# Minibinder mutations against a cullin N-terminal domain

A tyrosine in a helical stretch rich in methionine and isoleucine is the most distinctive residue of this site on the Cullin N-terminal domain-containing protein from Adineta steineri. Binding was never measured; every structure and outcome below is a computed prediction.

Target sequence: MVLHKHGQTLYENTRELILEHLVEKVRRRLAGLSSTEFLVTLKQIWNDYERSMVMIPCILMYMDRVYVLEQKLEPVCDLGLRLFRENIILFWTAREYFNNALREMMTRERHGEILDRTTINDISLMLTKLKINEADFYDEDLQTWCVQ

Starting binder: SLEELERELAKLQKKLFKIIIEMAKSGGDEEHLEYFKEFKKKLKKAFKEVRENLKELDSETREFVKKIYGKYQKKFIEEVEEFKEEIKKKKKK

The two are predicted to dock like this:
Amino acid sequence: MVLHKHGQTLYENTRELILEHLVEKVRRRLAGLSSTEFLVTLKQIWNDYERSMVMIPCILMYMDRVYVLEQKLEPVCDLGLRLFRENIILFWTAREYFNNALREMMTRERHGEILDRTTINDISLMLTKLKINEADFYDEDLQTWCVQ
Amino acid sequence: SLEELERELAKLQKKLFKIIIEMAKSGGDEEHLEYFKEFKKKLKKAFKEVRENLKELDSETREFVKKIYGKYQKKFIEEVEEFKEEIKKKKKK
């Protein structure tokens, strides 16, 4: 039974479909958003994406039982996180949009507005899970304000 | 729609269980039978978790997951059918 070739092809197809989703859907949802909308939308996209990366291997692992010993592949969950990091967070001006949104929130707080920091905290957790150094991602003037 | 995706998952689950049973029969001993009982039980739990998580996803992400599962179902079924035809040719000989 030639199942080694079958497993490799399915893994490659999974990677291609993940890339298609990130490039054709996620990037487009984030494009053209206001600074206010960007952080909330990114958090929503990340929550759904992270959940999908847990779900996809649940079914696929049944197919690995016969051929898993012959394959040394990056787990699909880890592949998905790496592709999100490379194609969404680090690919285009997400850093600029993120920092602009934070700067707007900081200005509002300085003028006396009480802010809900839940989204900022969730984004910070996302960056940690994606192995992105927050100090490199936040502009210098924002780093102290965000750590509060 | 969520209903359509749940029907597609049920179809996938049914097809995978049928294939697993057919492969188990080719092994033919009691230890293989017990292995497949355990594996089927784990896969049933996995499908239950998938259906529960689908409720939490937006429609765009549901379509993304549907594409991945559909691709695997189609390709896996094609290769199993090719394998069955090869076995039939060998037995007929």

The binder was a helical design of 93 residues. Its second helix lay against target Met55, Cys58, Ile59 and Tyr62, and its third ran from target Lys25 toward the target's N-terminus. The loop between them met target Arg29, Asp48 and Arg51. All mutations were in the binder, and each mutant was made from and compared with the reference, the best design up to that point.

Mutant 1. The mutations evaluated were L16Y, L57I, E60W and F64Q, and the result was a far looser predicted binder than the starting design. No reliable pose emerged. Binder Phe64 had sat among target Ile18, His21, Ser52, Met53 and Ile56, a largely nonpolar patch that probably suited glutamine poorly. Tryptophan also could not replace the salt bridge from binder Glu60 to target Arg29. The mutant was discarded.

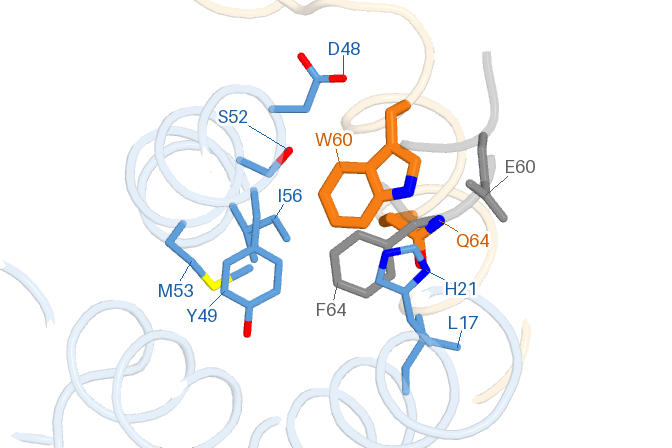
F64Q and E60W with target Leu17, His21, Asp48, Met53 and Ile56; old side chains are gray, new ones orange and target residues blue. Each close-up shows one of several predicted models, with close polar atoms joined by dashes; the description keeps to bonds found in a majority of the models.

Mutant 2. Summary for E60D, F64L and F76L: a predicted improvement. Binder Leu64 kept target Ile18 and His21, exchanging the rest of the phenylalanine's contacts for Leu17, while binder Leu76 switched from target Met63 to Leu3. The shorter Asp60 stayed against target Lys25 but lost the Arg29 salt bridge. The smaller leucines may have let the third helix settle better, though no mutation was tested alone. This became the reference.

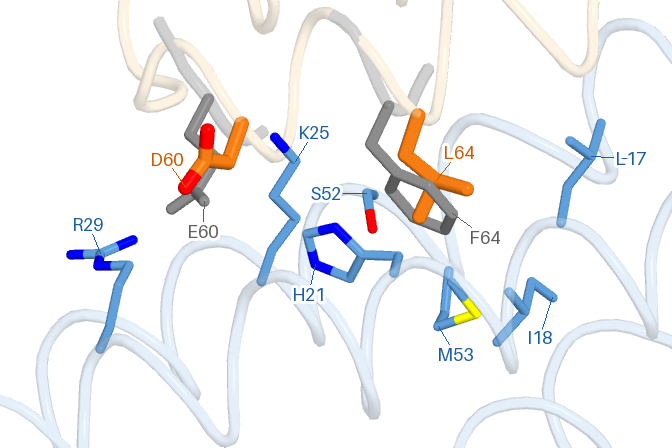
F64L and E60D with target Leu17, Ile18, His21, Lys25 and Arg29.

Mutant 3. Following V50I, D60E, K75R and E79N, the modelled complex was less stable. Binder Glu60 recovered the salt bridge to target Arg29, and Asn79 added hydrogen bonds to the target's N-terminal segment. Binder Arg75 traded target His6 and Thr9 for Leu10, and Ile50 touched the same residues as valine had. The contacts did not explain the decline, and the reference stayed.

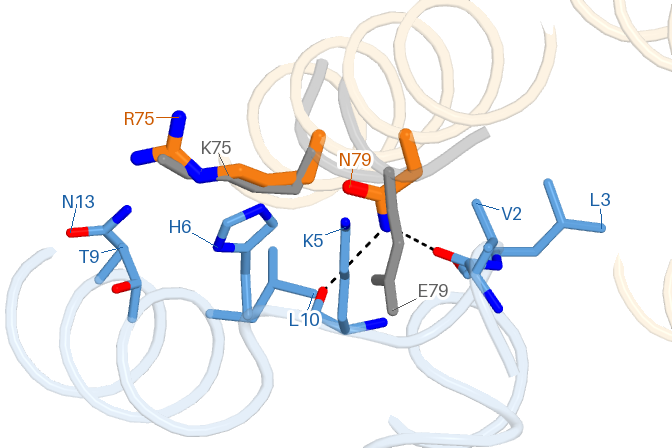
E79N and K75R with target Val2, Leu3, Lys5, His6, Thr9 and Leu10.

Mutant 4. For L64I, I68P and E86G, the computed call was much worse, with no dependable pose. Binder Ile68 had rested on target Thr14, Leu17 and Ile56, and Glu86 had paired with target Lys5. Proline lacks the backbone NH that a helix needs and glycine makes helices flexible, so the third helix may have been destabilized. None of these was kept.

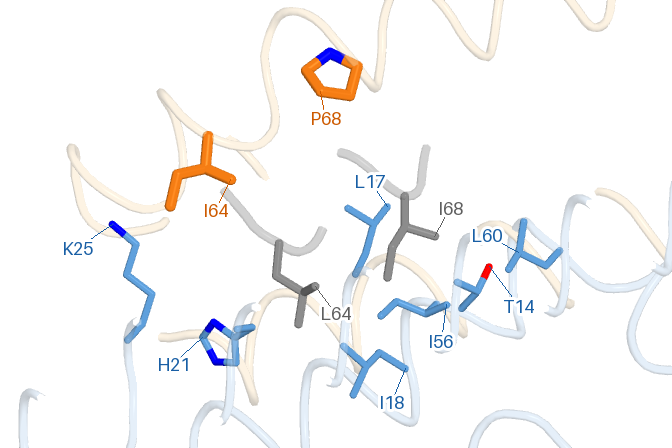
I68P and L64I, with the mutant laid onto the earlier pose, beside target Thr14, Leu17, Ile18, His21 and Ile56.

Mutant 5. With V50L and L64V, the binder was predicted to grip the target far worse. Binder Leu50 still touched target Met55 and Ile59, but Val64 retained only target His21, losing Leu17 and Ile18. Valine was probably too short for this patch, although the larger residue at binder position 50 may have contributed. The reference was unchanged.

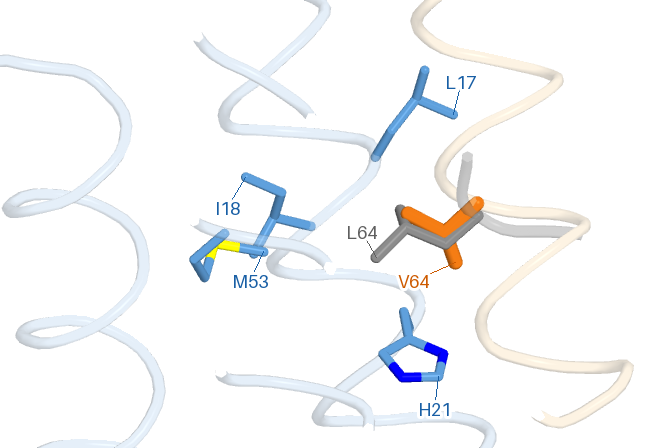
L64V with target Leu17, Ile18, His21 and Met53.

Mutant 6. L12V and L76T were evaluated together and gave a looser predicted binder. Binder Leu12 had only grazed target Ile59, while Leu76 had lain against target Leu3. Neither replacement held a consistent contact, and binder Lys75 lost target His6. Small, polar threonine seemed a poor partner for this nonpolar spot, and the pair was dropped.

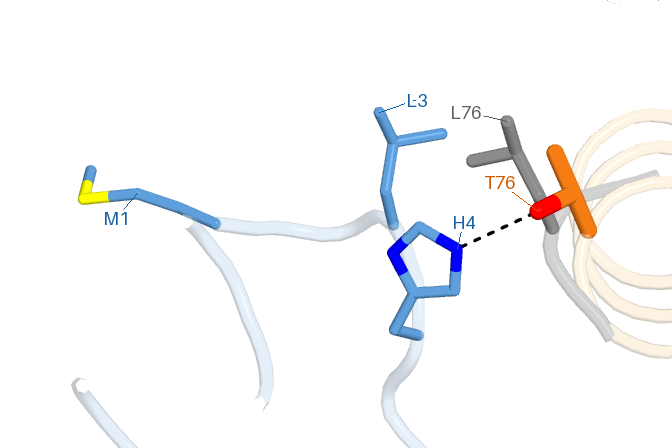
L76T with target Met1, Leu3 and His4.

Mutant 7. In summary, D58P with Y69S was a predicted setback. Binder Asp58 had formed a salt bridge with target Arg29 and a backbone hydrogen bond to target Asp48. Proline removed the like-charge pairing with Asp48 but lost both bonds. Binder Tyr69 had covered target Ile59 and hydrogen-bonded to the Met55 backbone, whereas serine hardly reached Ile59. Either loss could have mattered, and neither mutation was retained.

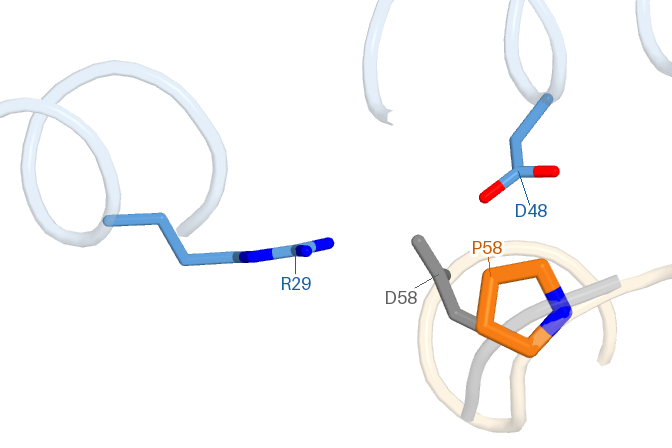
D58P with target Arg29 and Asp48.

Mutant 8. After F47L and V50A, the complex was computed to be less stable. Binder Leu47 preserved the contact with target Ile59, but Ala50 no longer reached target Met55 or Ile59. Lost nonpolar packing was a plausible cause. Mutants carrying isoleucine or leucine there had also fared worse, so valine may have been the best fit, though each came with other mutations. The reference stayed.

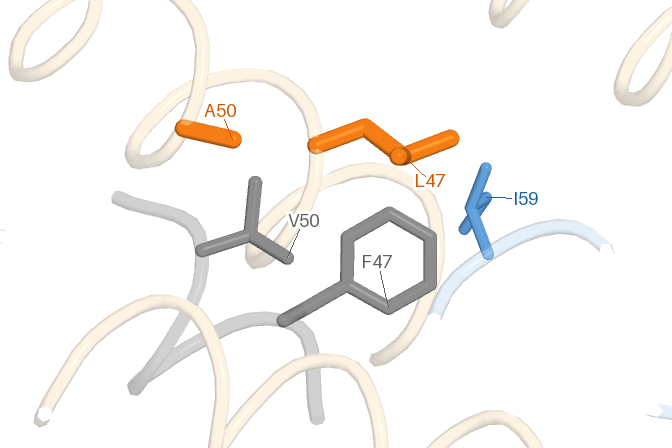
V50A and F47L, with the old binder laid onto the new pose, beside target Ile59.

Mutant 9. The call on F36Y and E82L was no real difference in predicted binding. Binder Phe36 had only brushed target Met1, and tyrosine found no lasting partner. Leu82 gave up the glutamate's salt bridge to target Lys5, suggesting that this ion pair at the edge of the site was worth little. The mutant was not adopted.

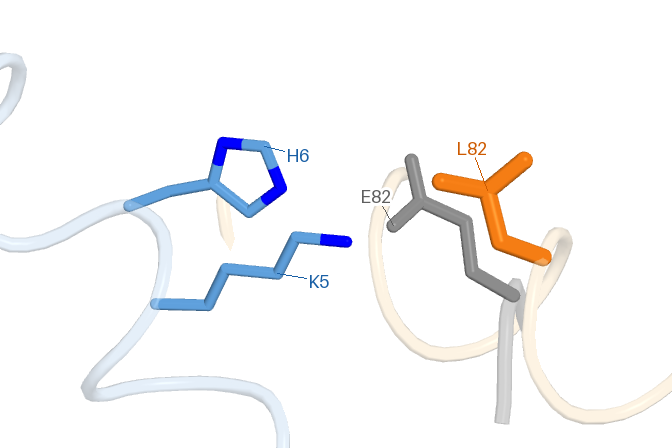
E82L with target Lys5 and His6.

Mutant 10. With K75T and E78L, the modelled binder gripped the target better. Binder Thr75 kept target His6 and exchanged Thr9 for Leu10, while Leu78 lay against His6, which glutamate had scarcely touched. Binder Glu82 also met that histidine and lost its bridge to target Lys5. Uncharged side chains enclosing the histidine ring probably helped. Both mutations entered the reference.

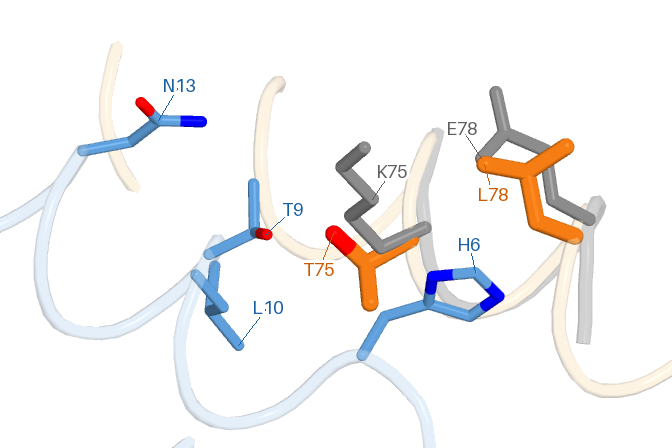
K75T and E78L with target His6, Thr9, Leu10 and Asn13.

Mutant 11. Evaluation of K42E, I68V and E82D gave a binder predicted to be about as tight as the reference. Binder Glu42 reached target Met61, where lysine had made no regular contact. Val68 lost target Thr14 but kept Leu17, Ile56 and Leu60, and Asp82 preserved the hydrogen bond to target His6. Small gains and losses may have cancelled, and the set was not carried forward.

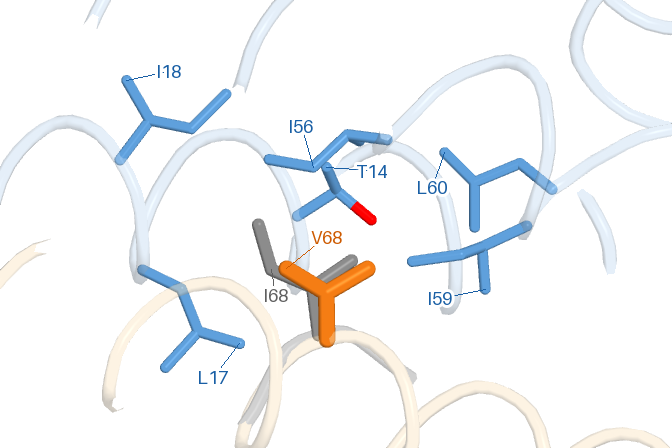
I68V with target Thr14, Leu17, Ile56 and Leu60.

Mutant 12. Taken together, L54E and K71S were a predicted improvement. Binder Glu54 lay against target Met55 more fully than leucine had, while Ser71 largely gave up the lysine's contact with target Asn13. The more telling change was in the binder's first helix, where Gln13 gained hydrogen bonds to the backbone of target Ile59 and Met61. The gain may have come from this indirect effect. This became the reference.

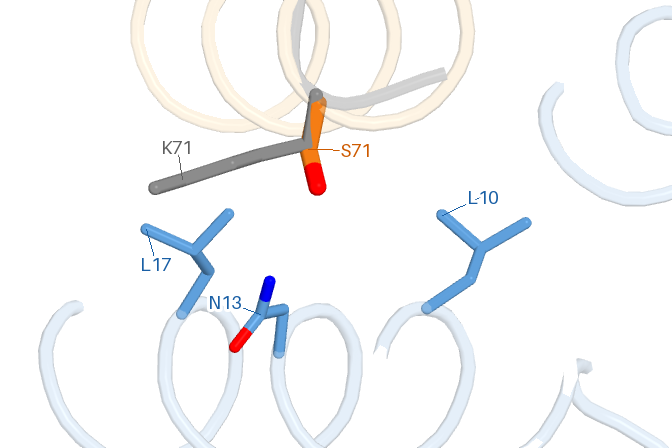
K71S with target Leu10, Asn13 and Leu17.

Mutant 13. Following F17P and L43N, the predicted complex was far less stable. Binder Phe17 had packed against target Tyr62, and proline made no lasting contact. Asn43 exchanged packing on target Met61 for a hydrogen bond to the Ile59 backbone. Binder Gln13 also lost its bonds to target Ile59 and Met61, perhaps because proline distorted the first helix. The mutant was discarded.

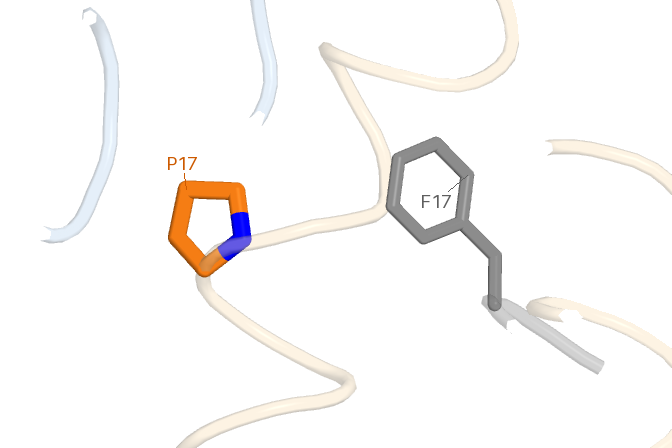
F17P, with the old binder laid onto the new pose and no target residue close enough to be drawn.

Mutant 14. For F39V, K42E, N53E and E82D, the computed call was better. Binder Val39 kept target Met61 and Arg65, and Glu42 packed on Met61 and formed a salt bridge with Arg65. Binder Glu53 stayed on target Met55, and Asp82 still bonded to target His6. Elsewhere, binder Tyr35 gained target Arg65 and Leu69, and Phe17 gained target Val66. K42E and E82D had been part of neutral mutant 11, so the smaller valine may have made room for these contacts, although N53E and the changed background could not be excluded. All four entered the reference.

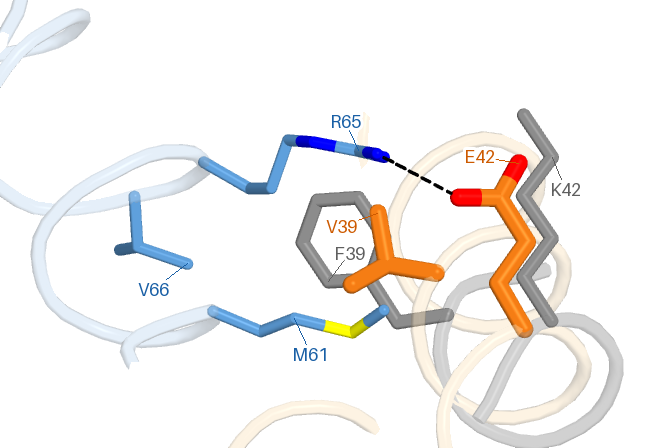
F39V and K42E with target Met61, Arg65 and Val66.

Mutant 15. With Y35E and V65I, the binder's predicted grip was far worse. Binder Tyr35 had lain against target Arg65 and Leu69 and hydrogen-bonded to the Arg65 backbone; glutamate kept none of this. Binder Ile65 met target Ser52 and Met55 instead of Ile56. The pose shifted, taking binder Leu16 and Ile20 off target Tyr62. A lost aromatic anchor or crowding by isoleucine could have been responsible, and the reference stayed.

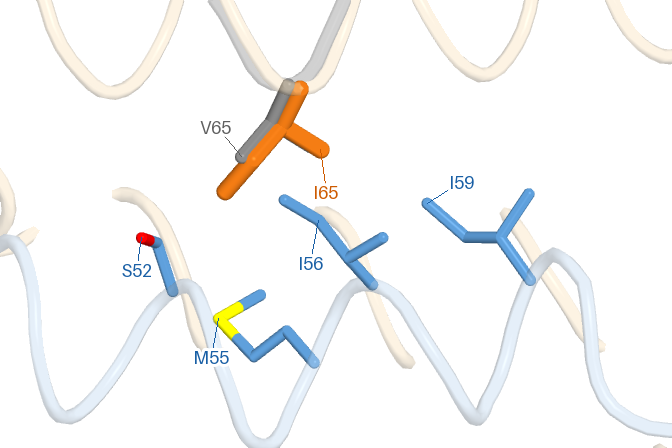
V65I with target Ser52, Met55, Ile56 and Ile59.

Mutant 16. Q13E and K25A were evaluated, and the result was a much looser predicted binder. Binder position 25 had no steady target contact in either form, which pointed to Q13E. Binder Gln13 had hydrogen-bonded to the backbone of target Ile59, Met61 and Tyr62. Glutamate, whose charged side chain cannot donate such bonds, paired with target Arg65 instead, and binder Tyr35 lost its hold there. Neither mutation was kept.

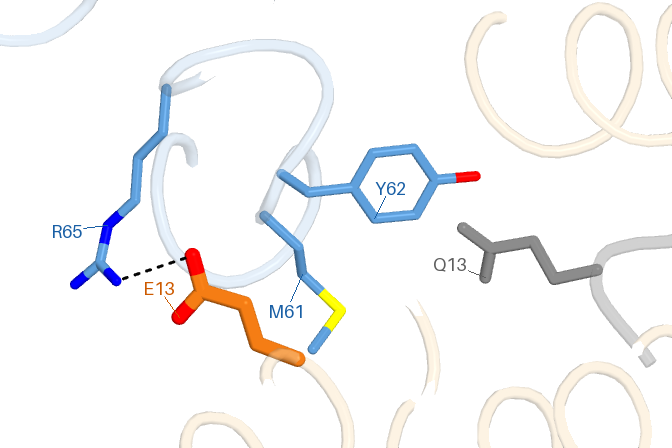
Q13E, with the old binder laid onto the new pose, beside target Met61, Tyr62 and Arg65.

Mutant 17. Summary for A24K, Y35E and F47Y: a large predicted setback. Binder Lys24 only skimmed target Val2 and His4, and Tyr47 made fuller contact with target Ile59. Glu35 again lost the tyrosine's contacts, and the pose shifted as in mutant 15, with binder Leu16 and Ile20 leaving target Tyr62. That repetition implicated Y35E, though it was never tested alone. The reference was unchanged.

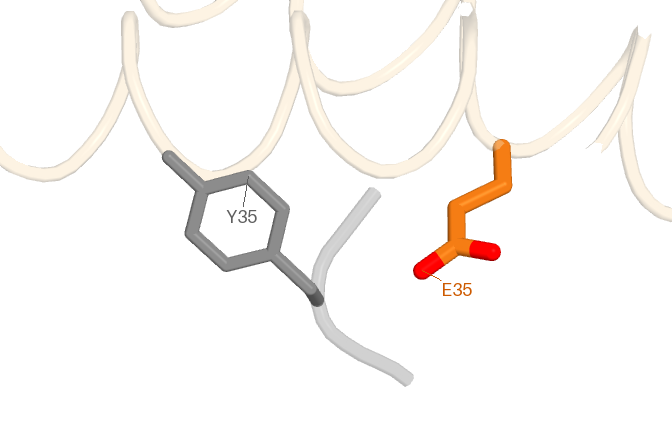
Y35E, with the old binder laid onto the new pose and no target residue near enough to be drawn.

The best design overall was mutant 14, carrying F39V, K42E, N53E, L54E, E60D, F64L, K71S, K75T, F76L, E78L and E82D. It was predicted to bind far better than the starting design, with a confidently modelled interface.

Final binder: SLEELERELAKLQKKLFKIIIEMAKSGGDEEHLEYFKEVKKELKKAFKEVREEEKELDSDTRELVKKIYGSYQKTLILEVEDFKEEIKKKKKK

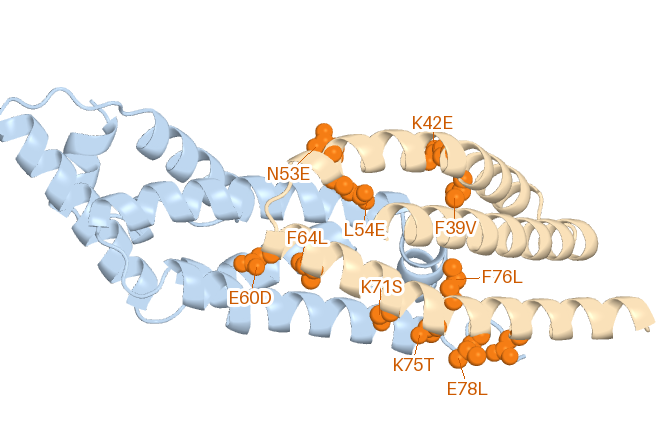
The whole final complex, with the target pale blue, the binder pale orange and side chains that differ from the start as orange spheres.

The predictions favored a binder that surrounded target Tyr62 and Met61 with nonpolar side chains, here Leu16, Phe17, Ile20, Val39, Leu43 and Leu76. They also favored a neutral hydrogen-bond donor, binder Gln13, facing the target backbone there. Target Arg65 was best met by an aromatic residue at binder position 35, with an acid at 42.

Elsewhere, the preferred designs had mid-sized nonpolar residues: binder Val50 on target Met55 and Ile59, Leu64 on target Leu17 and His21, and isoleucine at 68, where valine seemed tolerable. They kept binder Tyr69 over target Ile59 and Asp58 paired with target Arg29, and placed uncharged Thr75 and Leu78 around target His6.

The predictions argued against prolines in the contacting helices, acids at binder positions 13 and 35, and very small or polar replacements at 50, 64 and 76. Salt bridges alone were a poor guide, since several appeared in mutants predicted to bind worse.